Mutating an antibody Fv against a PPOX class F420-dependent enzyme

A phenylalanine set between a glycine and a proline is the landmark of this site on a PPOX class F420-dependent enzyme from Dactylosporangium. It belongs to a long, proline-rich loop that offers a binder both nonpolar surface and exposed backbone.

Target sequence: MSTLPPDLRTLIESGPLVHLSTINPDGSPQVTVIWVGLDGDDLVSGHMSRYRKLRNIERDPRVALSFTAPRTPDVFLNHYAVLQAHATIEPSEAGAWDLLDRLTKVYMSPDAGFPAPKGPGYIVRYRIGRVTGVGPWTTPPA

Starting Fv: VH: QVQLQQPGSELVRPGASVKLSCKASGYTSNSYHVHWVKQRPGQGLEWIGNIRHDTGATNYNEKFKRKATLTVDTSSNTAYMELSSLTSEDSAVYFCTVQYHQYWGQGTSVTVSS VL: DVVMTQTPLSLPVSLGDQASISCRSSQSAKLFEGIDFLHWYLQKPGQSPKLLIYKASDRYSGVPDRFSGSGSGTDFTLKISRVEAEDLGVYFCSQSGFKSSTFGGGTKLEIK

In silico complex, binder last:
Amino acid sequence: MSTLPPDLRTLIESGPLVHLSTINPDGSPQVTVIWVGLDGDDLVSGHMSRYRKLRNIERDPRVALSFTAPRTPDVFLNHYAVLQAHATIEPSEAGAWDLLDRLTKVYMSPDAGFPAPKGPGYIVRYRIGRVTGVGPWTTPPA
Amino acid sequence: QVQLQQPGSELVRPGASVKLSCKASGYTSNSYHVHWVKQRPGQGLEWIGNIRHDTGATNYNEKFKRKATLTVDTSSNTAYMELSSLTSEDSAVYFCTVQYHQYWGQGTSVTVSS
Amino acid sequence: DVVMTQTPLSLPVSLGDQASISCRSSQSAKLFEGIDFLHWYLQKPGQSPKLLIYKASDRYSGVPDRFSGSGSGTDFTLKISRVEAEDLGVYFCSQSGFKSSTFGGGTKLEIK
Repeated sequence: MSTLPPDLRTLIESGPLVHLSTINPDGSPQVTVIWVGLDGDDLVSGHMSRYRKLRNIERDPRVALSFTAPRTPDVFLNHYAVLQAHATIEPSEAGAWDLLDRLTKVYMSPDAGFPAPKGPGYIVRYRIGRVTGVGPWTTPPA
Repeated sequence: QVQLQQPGSELVRPGASVKLSCKASGYTSNSYHVHWVKQRPGQGLEWIGNIRHDTGATNYNEKFKRKATLTVDTSSNTAYMELSSLTSEDSAVYFCTVQYHQYWGQGTSVTVSS
Repeated sequence: DVVMTQTPLSLPVSLGDQASISCRSSQSAKLFEGIDFLHWYLQKPGQSPKLLIYKASDRYSGVPDRFSGSGSGTDFTLKISRVEAEDLGVYFCSQSGFKSSTFGGGTKLEIK
């Protein structure tokens, strides 16, 4: 049984740009924009290098993810989601590239492939804890 | 291992058309792009365009939109490029590639001769 | 189109020399997540190009460590620390981060 609300799953699958917050060594926040996909109830992202955000996660796995729904005419304020999660990093021989190639078809164009030679990378897995925001995927914020 | 098979050469007349093949093997997925690249003798490489193997969706370099037509036969894992209205400027080696040029076919040498 | 300019066009060497090849992109190749979508290929006579370096600095599987790539954005360099006979041929840089993939004009590495 899925613990991810169905309407949130639908939003994630639609390809919203995701703002990922990680914790720098000095405790300050780093915010980057990423692509995400789903693996069961987990969010996943692919990365072709060991960027600072990955080094931050290795030191401190606490992250936040934020993204908005598209504007619709019958909604006064845009819906949005804020997810608190724990992230883990999985080195992969081809899995990160394969994920980026699938996500290219969502985030860029169904006609596109990821525009780099295939190679090793990292998959970041986000185990979702608290879901907040405004929309059908949440109760009112605590 | 991914392999791309192309015929070695084609001799064609000016004004005719030729259809070049590129057969892929060793793939475990159908959702890959086949790219085509032109190399004239002693010259550099020009990207012609690509085609998504499972859908047939194409993207063309503007230079080649009226010269090349890309198609795919998914049942045989074979991509095709048809070159039309051939002139001596079309005499070249034509490569197929996958994964943004990680793997290359051997190339087909096209000679346009009266 | 993104223009890739390689220098030199011809690079005569003796075996064992260090070789350095430059590639300049007319637009920054640094795009998605700071990746440089810049790659290096070797084409030996009568053969198709073979991938050497991708994402500016990553060696492809089976490529000797005497090959190294460096640079970011618009300026990139391929270095060969000790040239061997099997390294002779034409080197191309390529970018893949825009609508059309484009290639440099090539650098012929040859014996003096």

The prefixes H: and L: mark the binder's heavy and light chains, and target residues carry no prefix. Numbering is sequential along each chain. Every structure and binding effect described here was predicted by computation, and none was measured.

In the starting model, the heavy chain followed the target loop from P110 to K118. The light chain met the same loop from F114 to G119 and also reached W35, L100 and the region from H47 to K53. Each trial mutated the baseline, meaning the best design up to that point, and was compared with it.

1. H:A57P + L:Y54Q changed a CDR-H2 alanine that lay against D111 and a framework tyrosine that rested on P117 and G119. The pair ranked far worse and was dropped. No reliable pose emerged, so contacts could not explain the result. Proline may have strained CDR-H2, or glutamine may have been a poor substitute for a ring against P117.

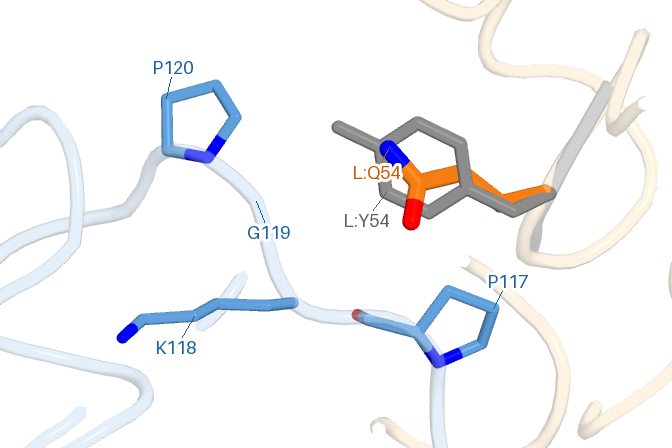
L:Y54Q near P117, K118, G119 and P120, with the old side chain in gray, the new one in orange and target residues in blue. Dashes in these pictures mark polar contacts in a single prediction; only those that persist from model to model count as bonds in the text.

2. H:H33S + L:E33D shortened two side chains. The CDR-H1 histidine had touched A112 and hydrogen-bonded to the D111 backbone, while the CDR-L1 glutamate had engaged H47, Y51 and K53. The result was a predicted loss, and the baseline stood. H:S33 made no lasting contact, although H:R52 now touched D111. L:D33 kept the hydrogen bond to H47 and the salt bridge to K53 but lost Y51. Reduced reach at either position could have been responsible.

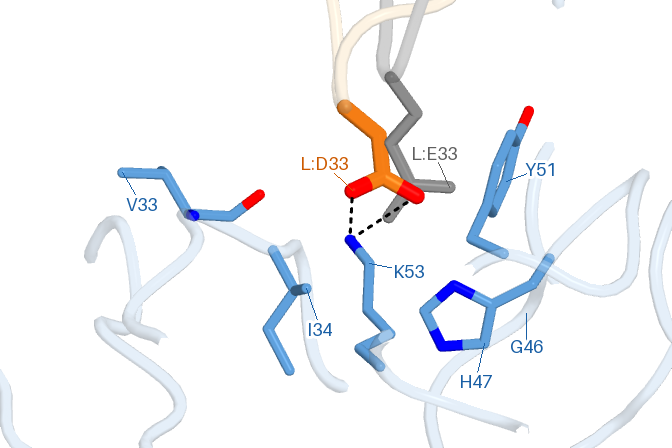
L:E33D with target residues including H47, Y51 and K53.

3. L:D36N removed the charge from a CDR-L1 residue that had no stable contact with the target. It was computed to be unfavorable and was not kept. Asparagine made no stable contact either, so any cause was presumably indirect, perhaps involving loop shape or electrostatics.

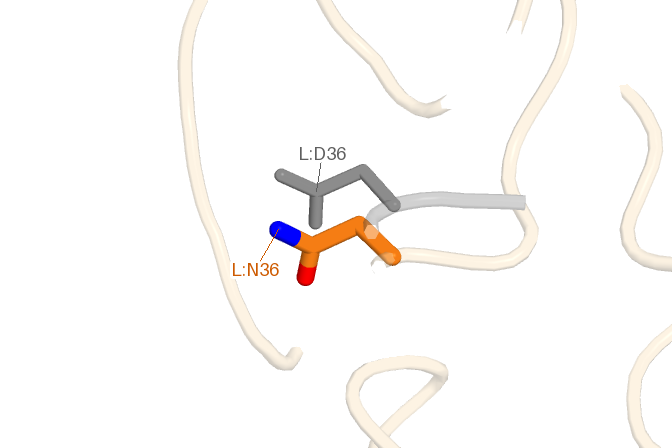
L:D36N, with no target residue near enough to be drawn.

4. L:F32L + L:Y54W replaced the CDR-L1 phenylalanine lying against W35, L100 and F114, along with the tyrosine over P117 and G119. The ranking hardly moved, and the baseline stayed. Leucine retained only W35, whereas tryptophan added M48 and P120. Elsewhere, L:I35 reached Y51, and L:F98 reached W35 and T104. The added packing may have offset what the smaller leucine gave up.

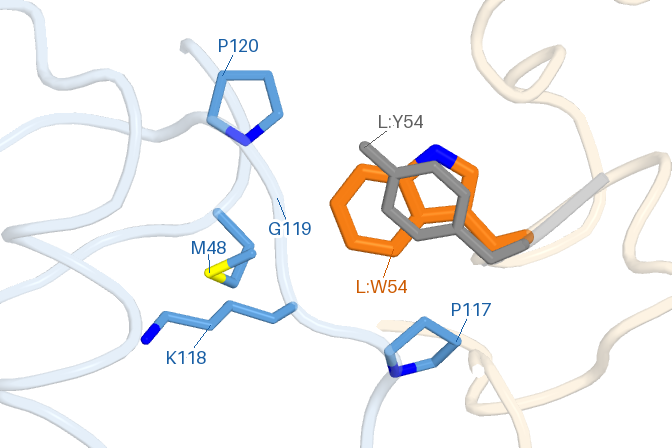
L:Y54W beside M48 and the stretch from P117 to P120.

5. H:Y100H put a smaller ring in CDR-H3, where tyrosine had covered F114, P115 and A116. The mutation was computed to be roughly neutral and was not adopted. Histidine kept P115 and A116 but lost F114, suggesting that contact with F114 from this position added little.

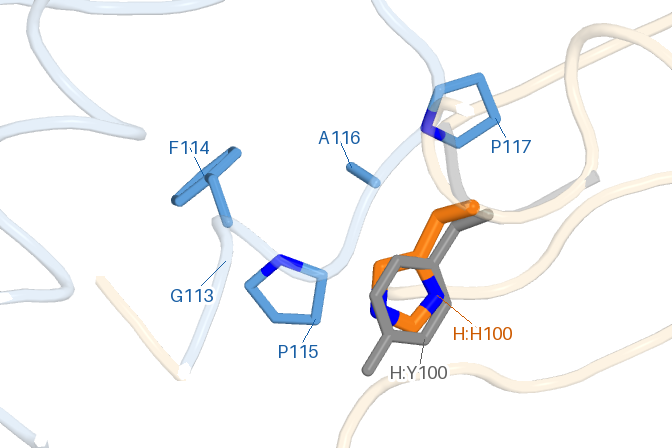
H:Y100H alongside target residues G113 to P117.

6. H:H33F + H:Y100G exchanged the histidine at D111 and A112 for phenylalanine and removed the side chain over F114, P115 and A116. This design ranked better and became the baseline. H:F33 lay along D111, A112 and G113, while H:G100 only grazed A116 and P117. New hydrogen bonds joined H:N59 to the D111 backbone and L:H39 to the P115 backbone; L:F98 gained W35, and L:Y54 lost G119. A nonpolar ring may have suited the small alanine and glycine of the target loop, or the space opened in CDR-H3 may have let that loop settle. Neither mutation was tested alone.

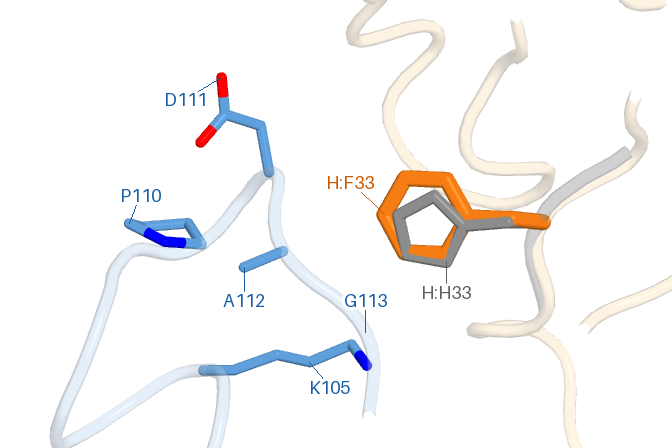
H:H33F with K105 and the segment from P110 to G113.

7. L:G97F placed a large ring at a CDR-L3 glycine that had only brushed G113 and P115. A predicted gain followed, and the mutation was carried forward. Phenylalanine touched the same residues just as lightly, so target contacts did not account for the gain. It may have steadied CDR-L3 or improved packing within the Fv.

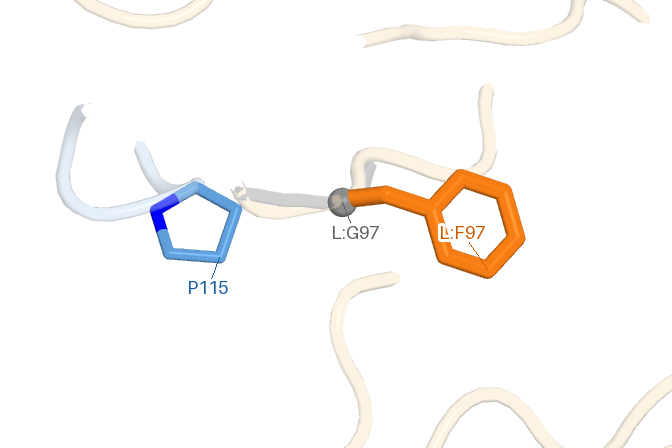
L:G97F near P115.

8. L:F32S substituted a small polar side chain for the ring against W35, L100 and F114. The predicted loss was large, and phenylalanine stayed. The variant could not be placed on the target with confidence. Serine probably left this hydrophobic patch uncovered, whereas the leucine of trial 4 had covered part of it and had come with a possibly compensating mutation.

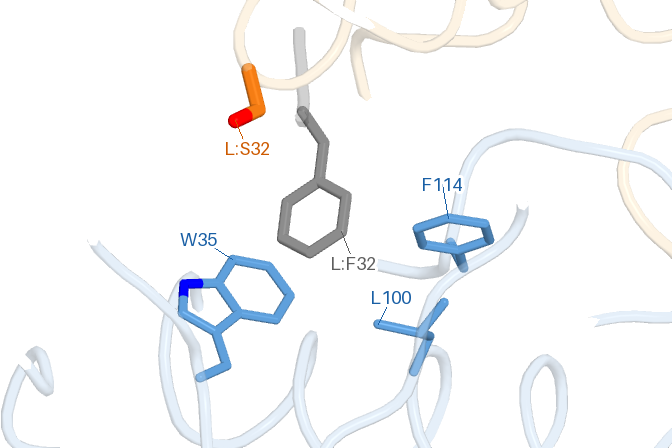
L:F32S laid onto the earlier design's pose, with W35, L100 and F114.

9. L:F97Y + L:F98S altered neighbors in CDR-L3. L:F97 had skimmed G113 and P115, while L:F98 had nestled among W35, T104, M108 and P115, with a main-chain hydrogen bond to G113. Computed to be strongly unfavorable, the pair was discarded. There was no dependable pose to inspect. Removing the well-packed L:F98 ring seemed the likelier cause, but the new hydroxyl at L:97 could not be ruled out.

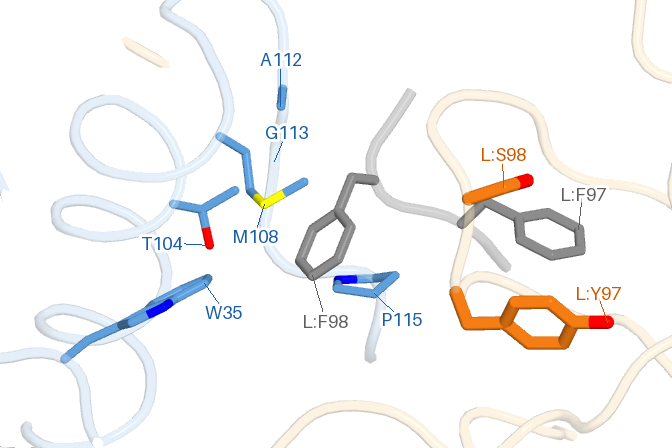
L:F97Y + L:F98S laid onto the earlier design's pose, with target residues including W35, T104, M108 and P115.

10. L:F37L + L:F98I made two aromatic residues aliphatic: one in CDR-L1 against F114, P115 and A116, the other against W35, T104, M108 and P115. The variant ranked worse, leaving the baseline in place. Leucine held only P115. Isoleucine touched M108, A112 and P115 but lost W35, T104 and the G113 hydrogen bond. Also gone were the L:F32 contact with F114, the L:H39 hydrogen bond to P115 and the L:K99 salt bridge to D111. Hydrophobicity alone apparently could not replace a broad ring at one or both positions.

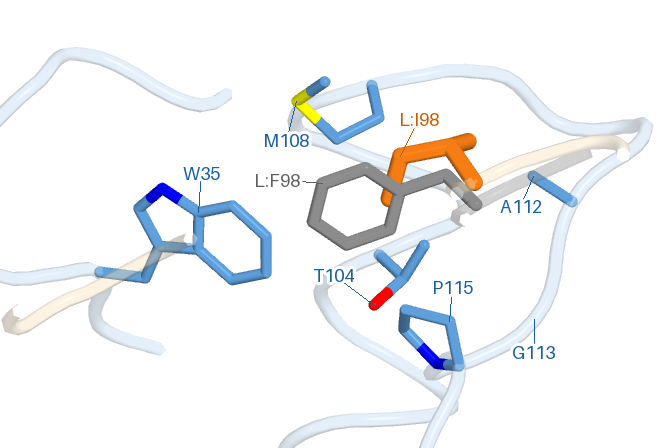
L:F98I among W35, T104, M108, A112, G113 and P115.

11. H:T58N swapped one small polar residue for another at a CDR-H2 position in glancing contact with D111. It was expected neither to help nor to hurt, and threonine remained. Asparagine met D111 just as faintly, as might be expected at the rim of an interface.

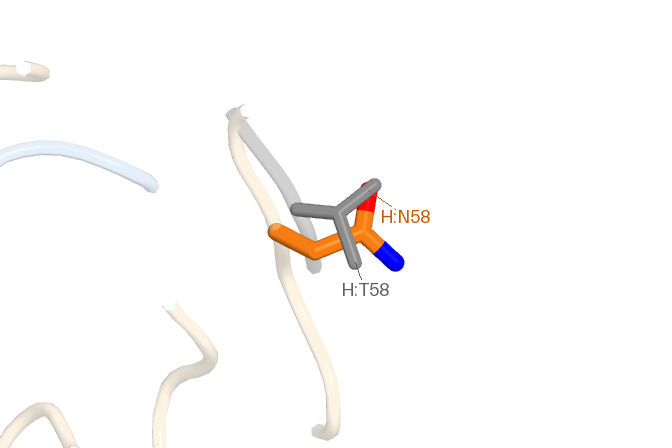
H:T58N, with no target residue close enough to appear.

12. H:S31D + L:S96Q replaced a CDR-H1 serine that just reached K105 and a CDR-L3 serine resting on P115. Together they were computed to be favorable, and both entered the baseline. H:D31 packed against K105, though it also sat near the negative D101, and L:Q96 stayed on P115. Attraction between aspartate and lysine may have outweighed the nearby repulsion, but the effects of the two mutations were not separated.

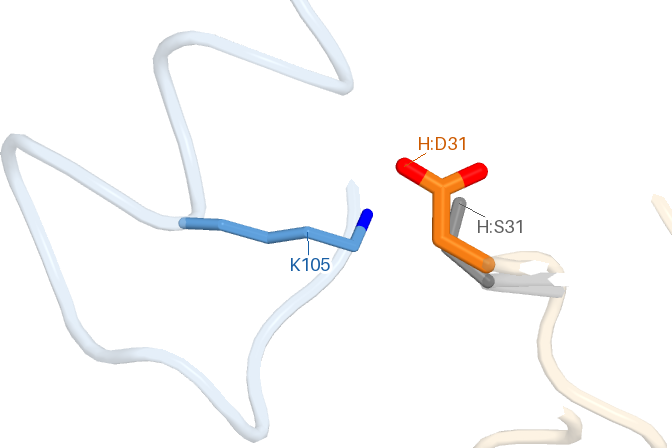
H:S31D beside K105.

13. H:F33Y + L:K99R added a hydroxyl to the ring along D111, A112 and G113, and replaced a CDR-L3 lysine that touched A112 and formed a salt bridge with D111. These conservative mutations ranked far worse and were rejected. Tyrosine hydrogen-bonded to the backbone of P110, D111 and A112 but left G113, while arginine kept the lysine's contacts. H:Q99 gained a main-chain hydrogen bond with K118, but L:E33 lost Y51 and L:I35 lost M48. The contacts did not readily explain so large a loss; the cost of burying a hydroxyl or accommodating arginine may have contributed.

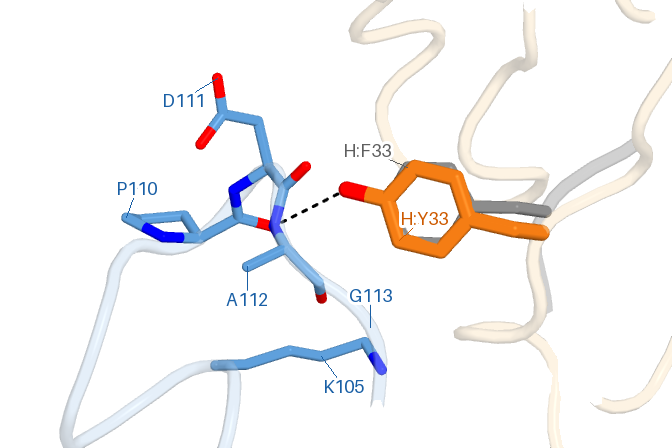
H:F33Y with K105, P110, D111, A112 and G113.

14. H:T58D + L:Y54R introduced charges at the threonine bordering D111 and the tyrosine that lay on P117 and G119 in this baseline. Neither a gain nor a loss was predicted, so the baseline was retained. Aspartate had no persistent contact. Arginine preserved the packing and hydrogen-bonded to the backbone of P117 and P120. Hydrogen bonds appeared from H:Q99 and L:Y60 to K118 and from L:K55 to S49, while those from H:Q102 to K118 and L:E33 to H47 disappeared. H:D31 was also no longer close to D101. These exchanges may have roughly cancelled.

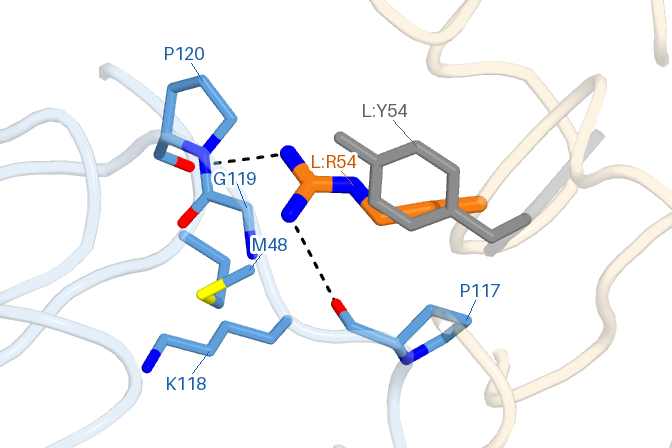
L:Y54R with M48, P117, K118, G119 and P120.

15. L:Q96N shortened the amide side chain that rested on P115. It ranked about level with the baseline, which kept glutamine. Asparagine still touched P115 and added a hydrogen bond to its backbone, while L:K99 lost its salt bridge to D111. The position appeared to accept either amide.

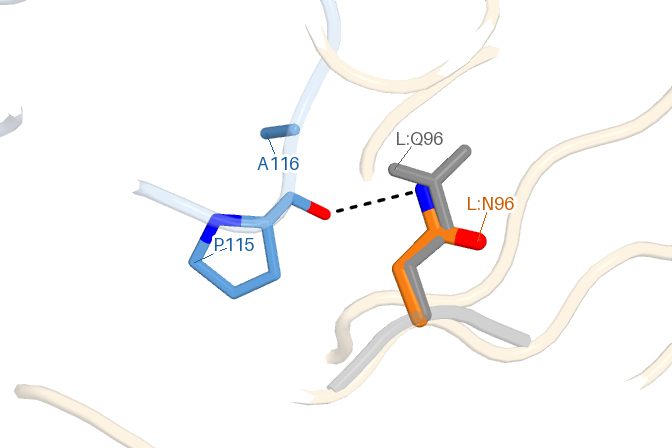
L:Q96N next to P115 and A116.

The best design overall came from trial 12 and carried H:S31D + H:H33F + H:Y100G + L:S96Q + L:G97F. It ranked far better than the starting Fv, and its interface was predicted with confidence.

Final Fv: VH: QVQLQQPGSELVRPGASVKLSCKASGYTSNDYFVHWVKQRPGQGLEWIGNIRHDTGATNYNEKFKRKATLTVDTSSNTAYMELSSLTSEDSAVYFCTVQGHQYWGQGTSVTVSS VL: DVVMTQTPLSLPVSLGDQASISCRSSQSAKLFEGIDFLHWYLQKPGQSPKLLIYKASDRYSGVPDRFSGSGSGTDFTLKISRVEAEDLGVYFCSQQFFKSSTFGGGTKLEIK

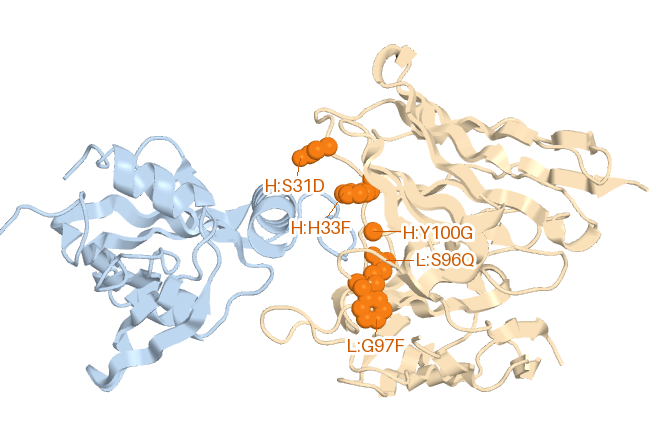
The whole final complex, with the target in pale blue, the binder in pale orange and side chains that differ from the start as orange spheres.

Against this target, the predictions favored aromatic rings over the hydrophobic surface around W35, F114 and P115. L:F32 covered W35, L100 and F114; L:F37 lay along F114 to A116; and L:F98 spanned W35, T104, M108 and P115. Of these, only L:F32 was mutated alone. Phenylalanine was also preferred to glycine at L:97, despite little direct contact. On the heavy chain, the favored combination was phenylalanine at H:33, against D111 to G113, with glycine at H:100.

Polar side chains surrounded this modelled core. H:R52, H:N59, H:Q102, L:H39 and L:K55 hydrogen-bonded to target backbone, while L:E33 paired with K53 and L:K99 with D111. Aspartate at H:31, near K105, was favored together with glutamine at L:96, where asparagine served about as well. H:58 tolerated other small polar residues, and L:54 accepted tryptophan or arginine over P117 in paired mutations, without a net gain.

The predictions argued against serine at L:32 and asparagine at L:36. With less certainty about the individual culprit, they also disfavored the pairs that removed rings at L:37 or L:98, shortened H:33 and L:33, combined proline at H:57 with glutamine at L:54, or combined tyrosine at H:33 with arginine at L:99. Extra hydrogen bonds did not reliably improve predicted binding, and every predicted gain left the light chain's phenylalanines in place.